Side-chain changes in a minibinder against a VOC family protein

The target was a VOC family protein from Lachnospiraceae, or possibly one domain of it: MNKCGIAYLAFEVDDVEKTLLLLLEKGGKQIGELVKTEYEGGKKAVFVYAADCEGNIIEIQSWSE

The starting design was an 84-residue minibinder: GPPLPPLSKEEIRNHRRALRDMEDYRAALERREAVPVAIAFNLDGPTRIYDTPRAVLSPSARRWRIILLDIFIENTRERIAASQ

The site centred on the target strand from Tyr8 to Glu12, which paired with the binder's backbone at Val37, Ile39 and Phe41. The binder's second helix covered the target's hydrophobic Leu9, Phe11, Val13, Leu23 and Ile58, and the acidic target residues Glu12, Asp14, Asp52 and Glu54 also lay within the site. All structures and binding effects described here were computed, and none was measured in a laboratory.

When asparagine was introduced in place of Asp44, in a binder loop, predicted binding improved over the starting design. The aspartate had held a negative charge near the target's Glu12, whereas the similarly sized, neutral asparagine only grazed that residue. Relief of charge repulsion was the likely benefit, and this variant became the best design so far.

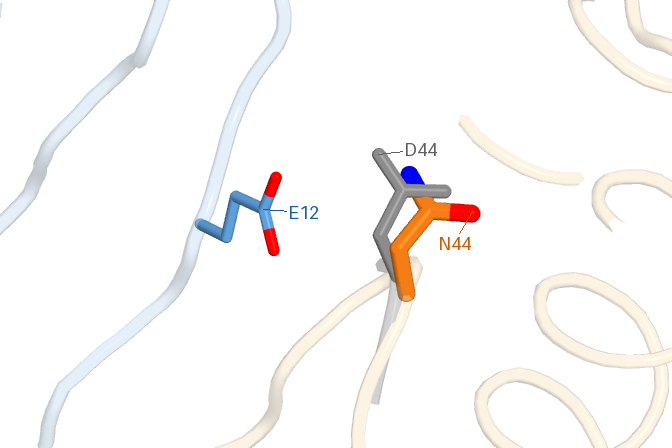
Asparagine (orange) in place of the binder's Asp44 (gray), with the target's Glu12 in blue. Only one of the repeated predictions is pictured each time, with dashes for its possible hydrogen bonds; only those that persist from model to model count as bonds in the text.

For the variant with lysine in place of Phe72, binding was expected to be far weaker than that of the best design so far. From the second helix, the phenylalanine had rested against the target's Phe11, Val13, Thr19 and Ile58. With lysine, the binder could not be placed reliably on the target, perhaps because burying a charge in this largely nonpolar patch was too costly. The mutation was dropped.

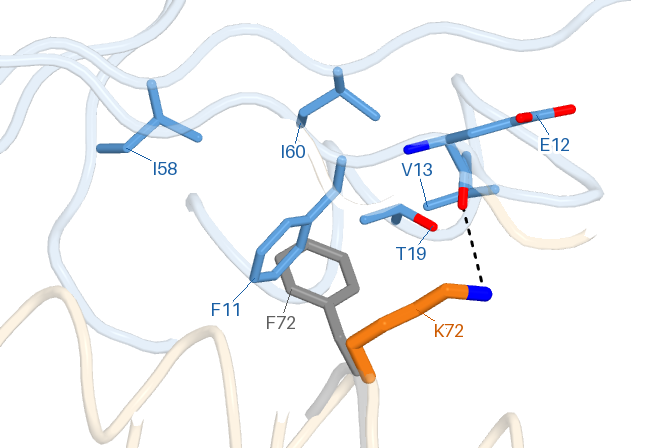
Lysine in place of Phe72, with target residues Phe11, Val13, Thr19 and Ile58.

Leucine in place of Phe41, on the binder's pairing strand, gave a looser predicted binder than the best design so far. Leucine kept the backbone hydrogen bonds to the target's Ala10 and Glu12 and still touched Phe11, but it no longer reached Leu9. Contacts also shifted elsewhere, and no single change clearly explained the loss. Phenylalanine was retained.

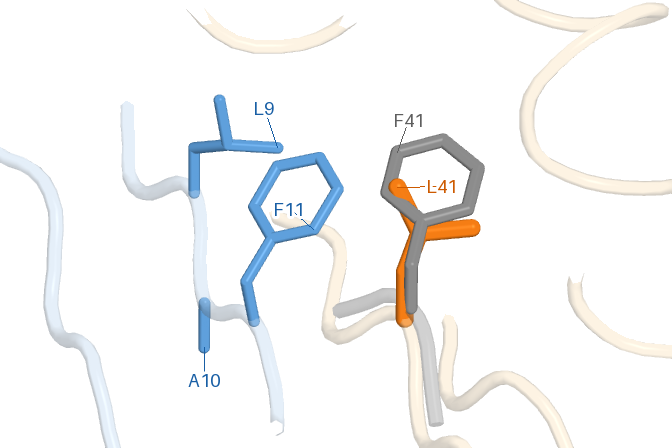
Leucine in place of Phe41, with target residues Leu9, Ala10 and Phe11.

Judged by the prediction, serine in place of Met22 made little difference to binding. The methionine, in the first helix, had leaned on the target's Phe11, while the short, polar serine found no lasting partner. That contact appeared dispensable, possibly because other binder residues still covered Phe11. The best design so far was unchanged.

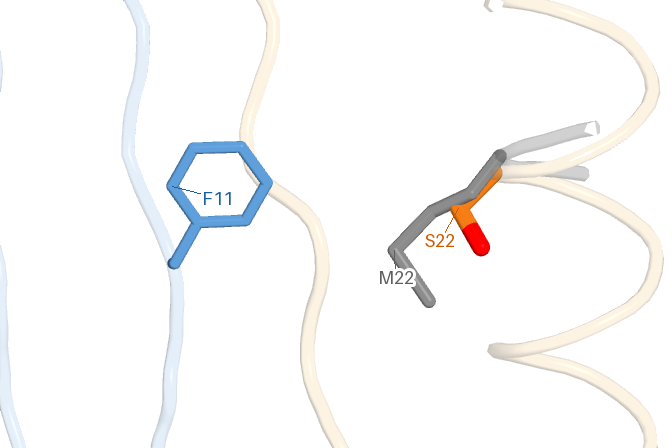
Serine in place of Met22, with the target's Phe11.

When glutamate was put in place of Ile39, modelled binding declined. This strand position kept its backbone hydrogen bonds to the target's Tyr8 and Ala10, although among other shifts the binder's Ala38 and Tyr50 lost their packing against Tyr8. Isoleucine, branched at its beta carbon, generally favors a strand more than glutamate does, so it may have supported the pairing better. It stayed in the design.

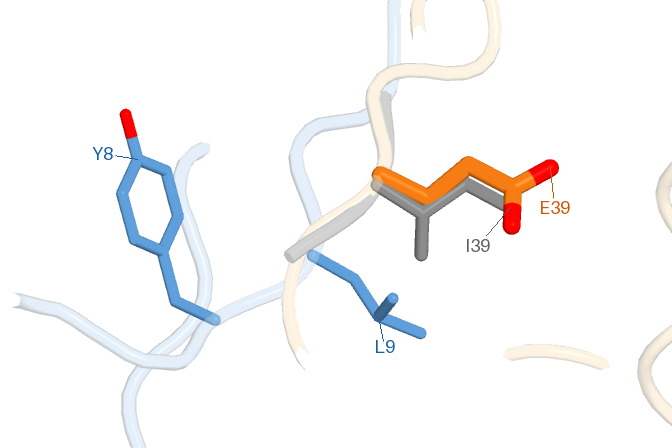
Glutamate in place of Ile39, with target residues Tyr8 and Leu9.

With valine in place of Phe72, binding was expected to be far stronger than that of the best design so far. Valine still packed against the target's Phe11 and Val13 but gave up Thr19 and Ile58. Elsewhere, the binder's His15 gained packing and a hydrogen bond with the target's Asp14, and its Leu43 met the target's Val13. A smaller side chain that remained hydrophobic, unlike lysine, may have let the surrounding binder settle more closely. The mutation was carried forward alongside Asn44.

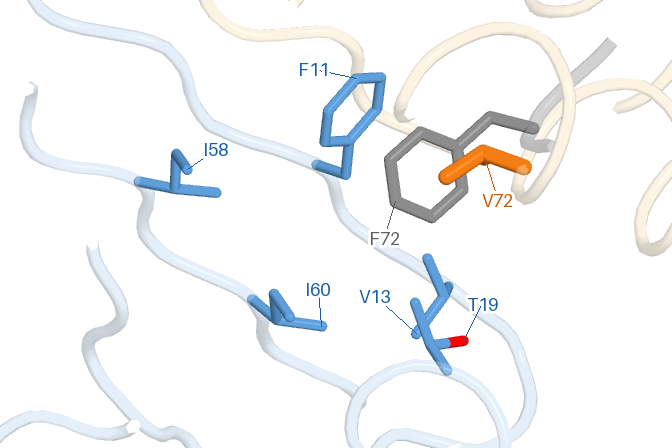
Valine in place of Phe72, with target residues Phe11, Val13, Thr19 and Ile58.

Alanine in place of Thr52 produced a binder predicted to hold about as tightly as the best design so far. The loop threonine had only brushed the target's Gly5 and Ile6, and alanine made similarly faint contact with Ile6. There was apparently little to lose at this peripheral position, and the mutation was not kept.

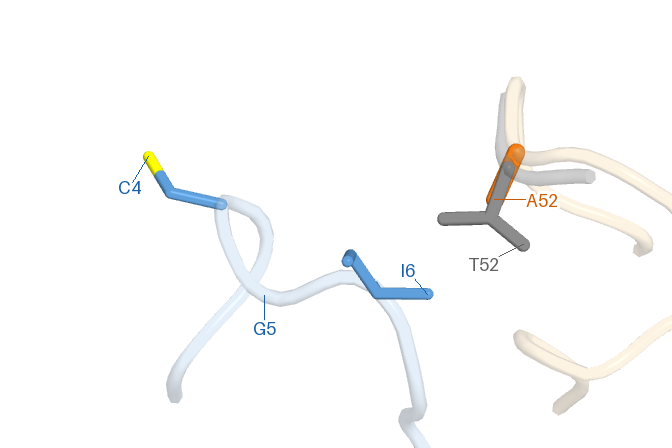
Alanine in place of Thr52, with target residues Cys4, Gly5 and Ile6.

In the computed comparison, valine in place of Ile39 was neutral for binding. The backbone hydrogen bonds to the target's Tyr8 and Ala10 persisted. Since they had also persisted with glutamate, the difference between those variants probably lay in the nonpolar, beta-branched character that valine shares with isoleucine. Ile39 remained.

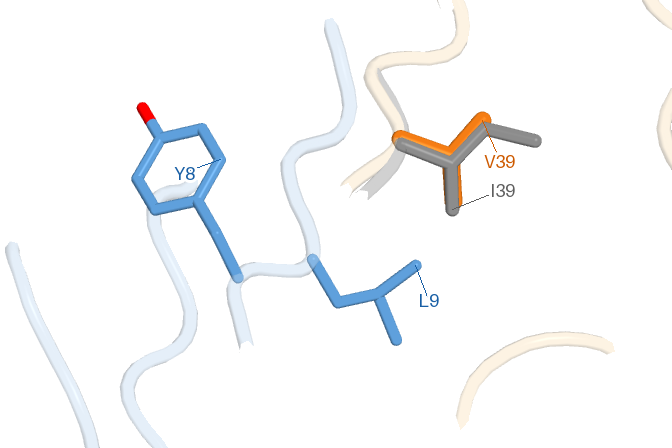
Valine in place of Ile39, with target residues Tyr8 and Leu9.

When glutamate was introduced in place of Val37, in the loop leading into the binder's strand, predicted binding held steady. Glutamate preserved the backbone hydrogen bond to the target's Tyr8 and added packing against Ala7. An interaction made through the main chain can survive a large change in side-chain chemistry, as it seemed to here. The variant was not adopted.

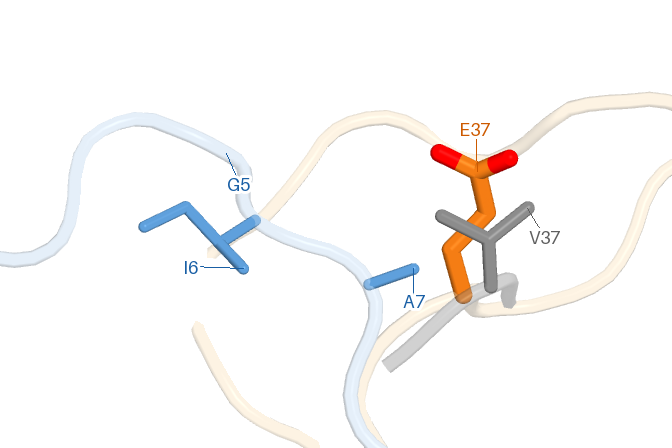
Glutamate in place of Val37, with target residues Gly5, Ile6 and Ala7.

For the variant with histidine in place of Trp64, expected binding was far weaker than that of the best design so far. The tryptophan, on the second helix, had lain against the target's Gly28 and Asp52. Histidine touched Asp52 and Cys53 but lost Gly28. Because glycine has no side chain, a broad ring can lie close against it, and histidine was probably too small to span this surface. Tryptophan was retained.

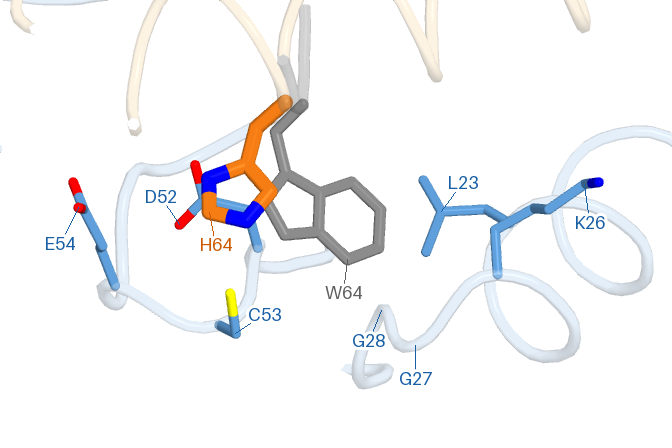
Histidine in place of Trp64, with target residues including Gly28, Asp52 and Cys53.

Asparagine in place of Ser60, also on the second helix, gave a binder modelled to be about as tight as the best design so far. In this comparison both side chains formed a hydrogen bond to the target's Glu54, and asparagine packed against it as well. Either small polar residue seemed adequate, and serine stayed.

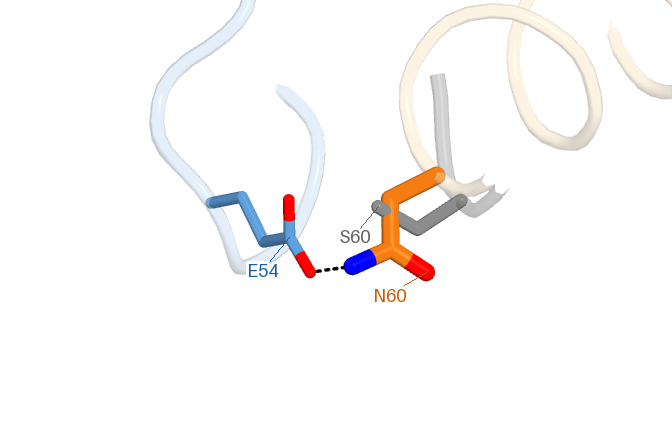
Asparagine in place of Ser60, with the target's Glu54.

According to the prediction, alanine in place of Leu68 was a gain for binding. Leucine had contacted the target's Phe11, Leu23 and Ile58, of which alanine kept only Phe11. One helical turn away, however, the binder's Trp64 gained packing against the target's Ala50 and a hydrogen bond to the backbone of Asn56. The binder's Ser60 also switched its hydrogen bond from the target's Glu54 to Asn56. Removing bulk plausibly gave the tryptophan room to seat more fully. Ala68 joined Asn44 and Val72 in the best design so far.

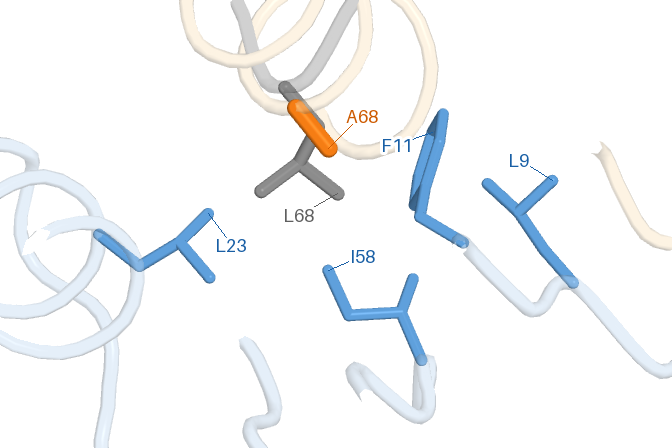
Alanine in place of Leu68, with target residues Leu9, Phe11, Leu23 and Ile58.

When asparagine was put in place of Trp64 in this updated design, predicted binding fell sharply. Tryptophan had by now been packing against the target's Leu23, Gly28, Ala50, Ala51, Asp52 and Asn56, besides bonding to the Asn56 backbone. Asparagine retained only the contact with Asp52. A small amide apparently could not replace the broad indole ring, and the mutation was discarded.

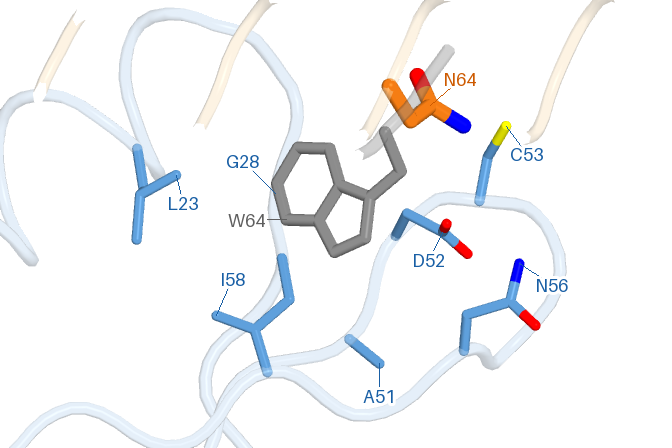
Asparagine in place of Trp64, with target residues including Leu23, Gly28, Asp52 and Asn56.

With arginine in place of Trp64, binding was expected to be far weaker than that of the best design so far. Arginine packed against the target's Asp52 and formed a salt bridge with it, but lost the rest of the tryptophan's contacts. Together with the histidine and asparagine variants, this suggested that the site needed a large aromatic surface, for which length and complementary charge were no substitute. Trp64 again stayed.

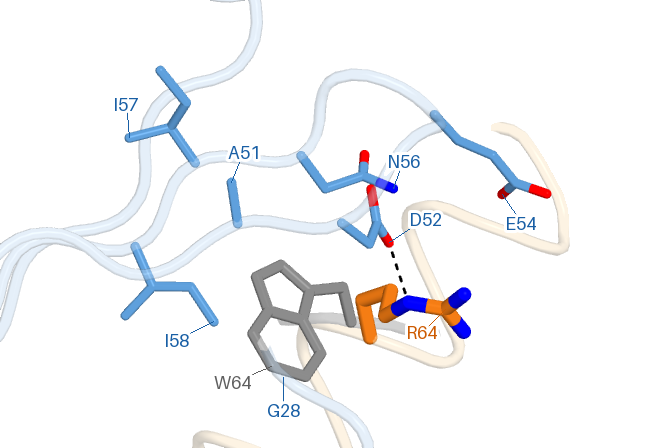
Arginine in place of Trp64, with target residues including Gly28, Ala51, Asp52 and Asn56.

Valine in place of Ile39 was evaluated again, now alongside Ala68, and predicted binding was on par with the best design so far. The backbone pairing with the target's Tyr8 and Ala10 was intact, so isoleucine's extra carbon still appeared to matter little. The design was left as it was.

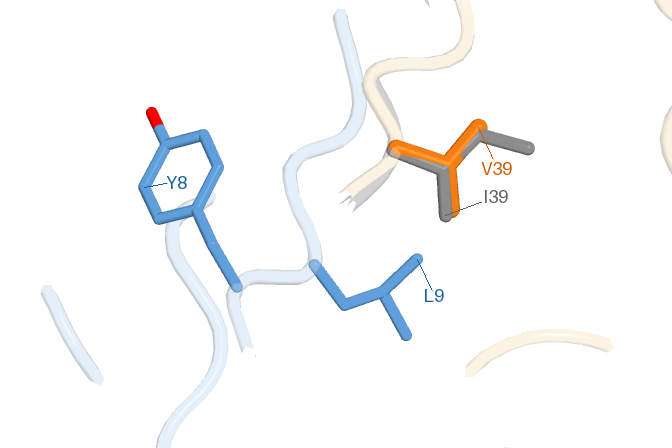
Valine in place of Ile39, shown with the target's Tyr8 and Leu9.

As modelled, valine in place of Phe41 had little effect on binding. Valine kept the backbone hydrogen bonds to the target's Ala10 and Glu12 but lost the packing against Leu9 and Phe11, while the binder's Ile39 took up contact with Leu9. That compensation, or valine's preference for strands, might explain why it was tolerated when leucine had not been, although the two were tried in different backgrounds. Phe41 was kept.

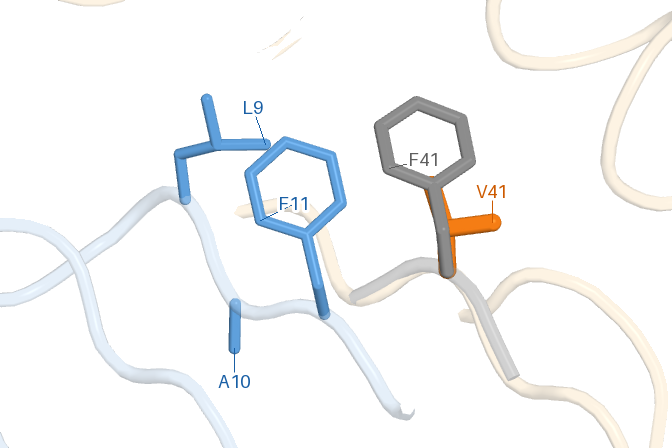
Valine in place of Phe41, with target residues Leu9, Ala10 and Phe11.

When arginine was introduced in place of His15, in the first helix, computed binding stayed about level. Histidine's hydrogen bond and packing with the target's Asp14 gave way to a salt bridge with the same residue. These ways of engaging the carboxylate seemed roughly equivalent, and histidine remained.

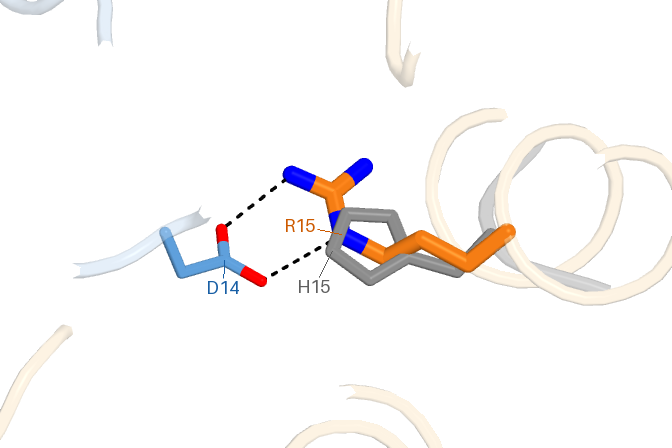
Arginine in place of His15, with the target's Asp14.

The best design overall carried asparagine in place of Asp44, alanine in place of Leu68 and valine in place of Phe72. It was predicted to bind far better than the starting design, and its interface was modelled with confidence.

Its sequence was: GPPLPPLSKEEIRNHRRALRDMEDYRAALERREAVPVAIAFNLNGPTRIYDTPRAVLSPSARRWRIIALDIVIENTRERIAASQ

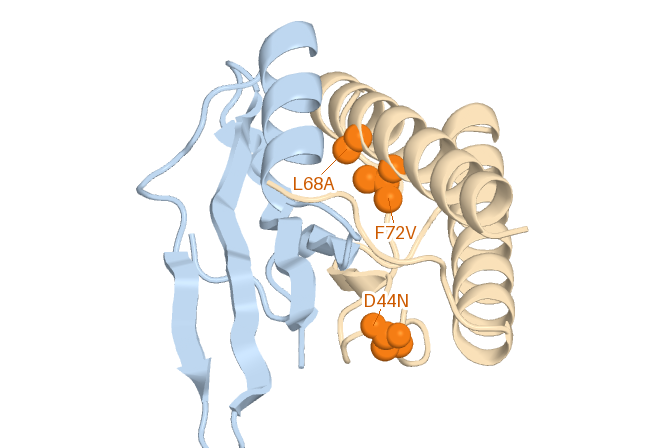
The final complex, with the target in pale blue, the binder in pale orange and the side chains that differ from the start as orange spheres.

The predictions favored a binder that paired its backbone with the target's Tyr8, Ala10 and Glu12 through positions 37, 39 and 41. Isoleucine or valine suited position 39, and phenylalanine or valine suited position 41. On the binder's second helix, they favored tryptophan at position 64, spread across the target surface around Gly28 and Asp52, with compact nonpolar residues facing the target's Phe11: alanine at 68 and valine at 72. Both of these outperformed larger residues that had touched more of the target themselves.

Near the target's acidic residues, the predictions favored a neutral amide at binder position 44, and accepted histidine or arginine at 15 and serine or asparagine at 60. Binder positions 22, 37 and 52 tolerated the replacements tried. The choices to avoid, by the same predictions, were a negative charge at 39 or 44, leucine at 41, extra bulk at 68 or 72 and, above all, lysine at 72 or the loss of tryptophan at 64.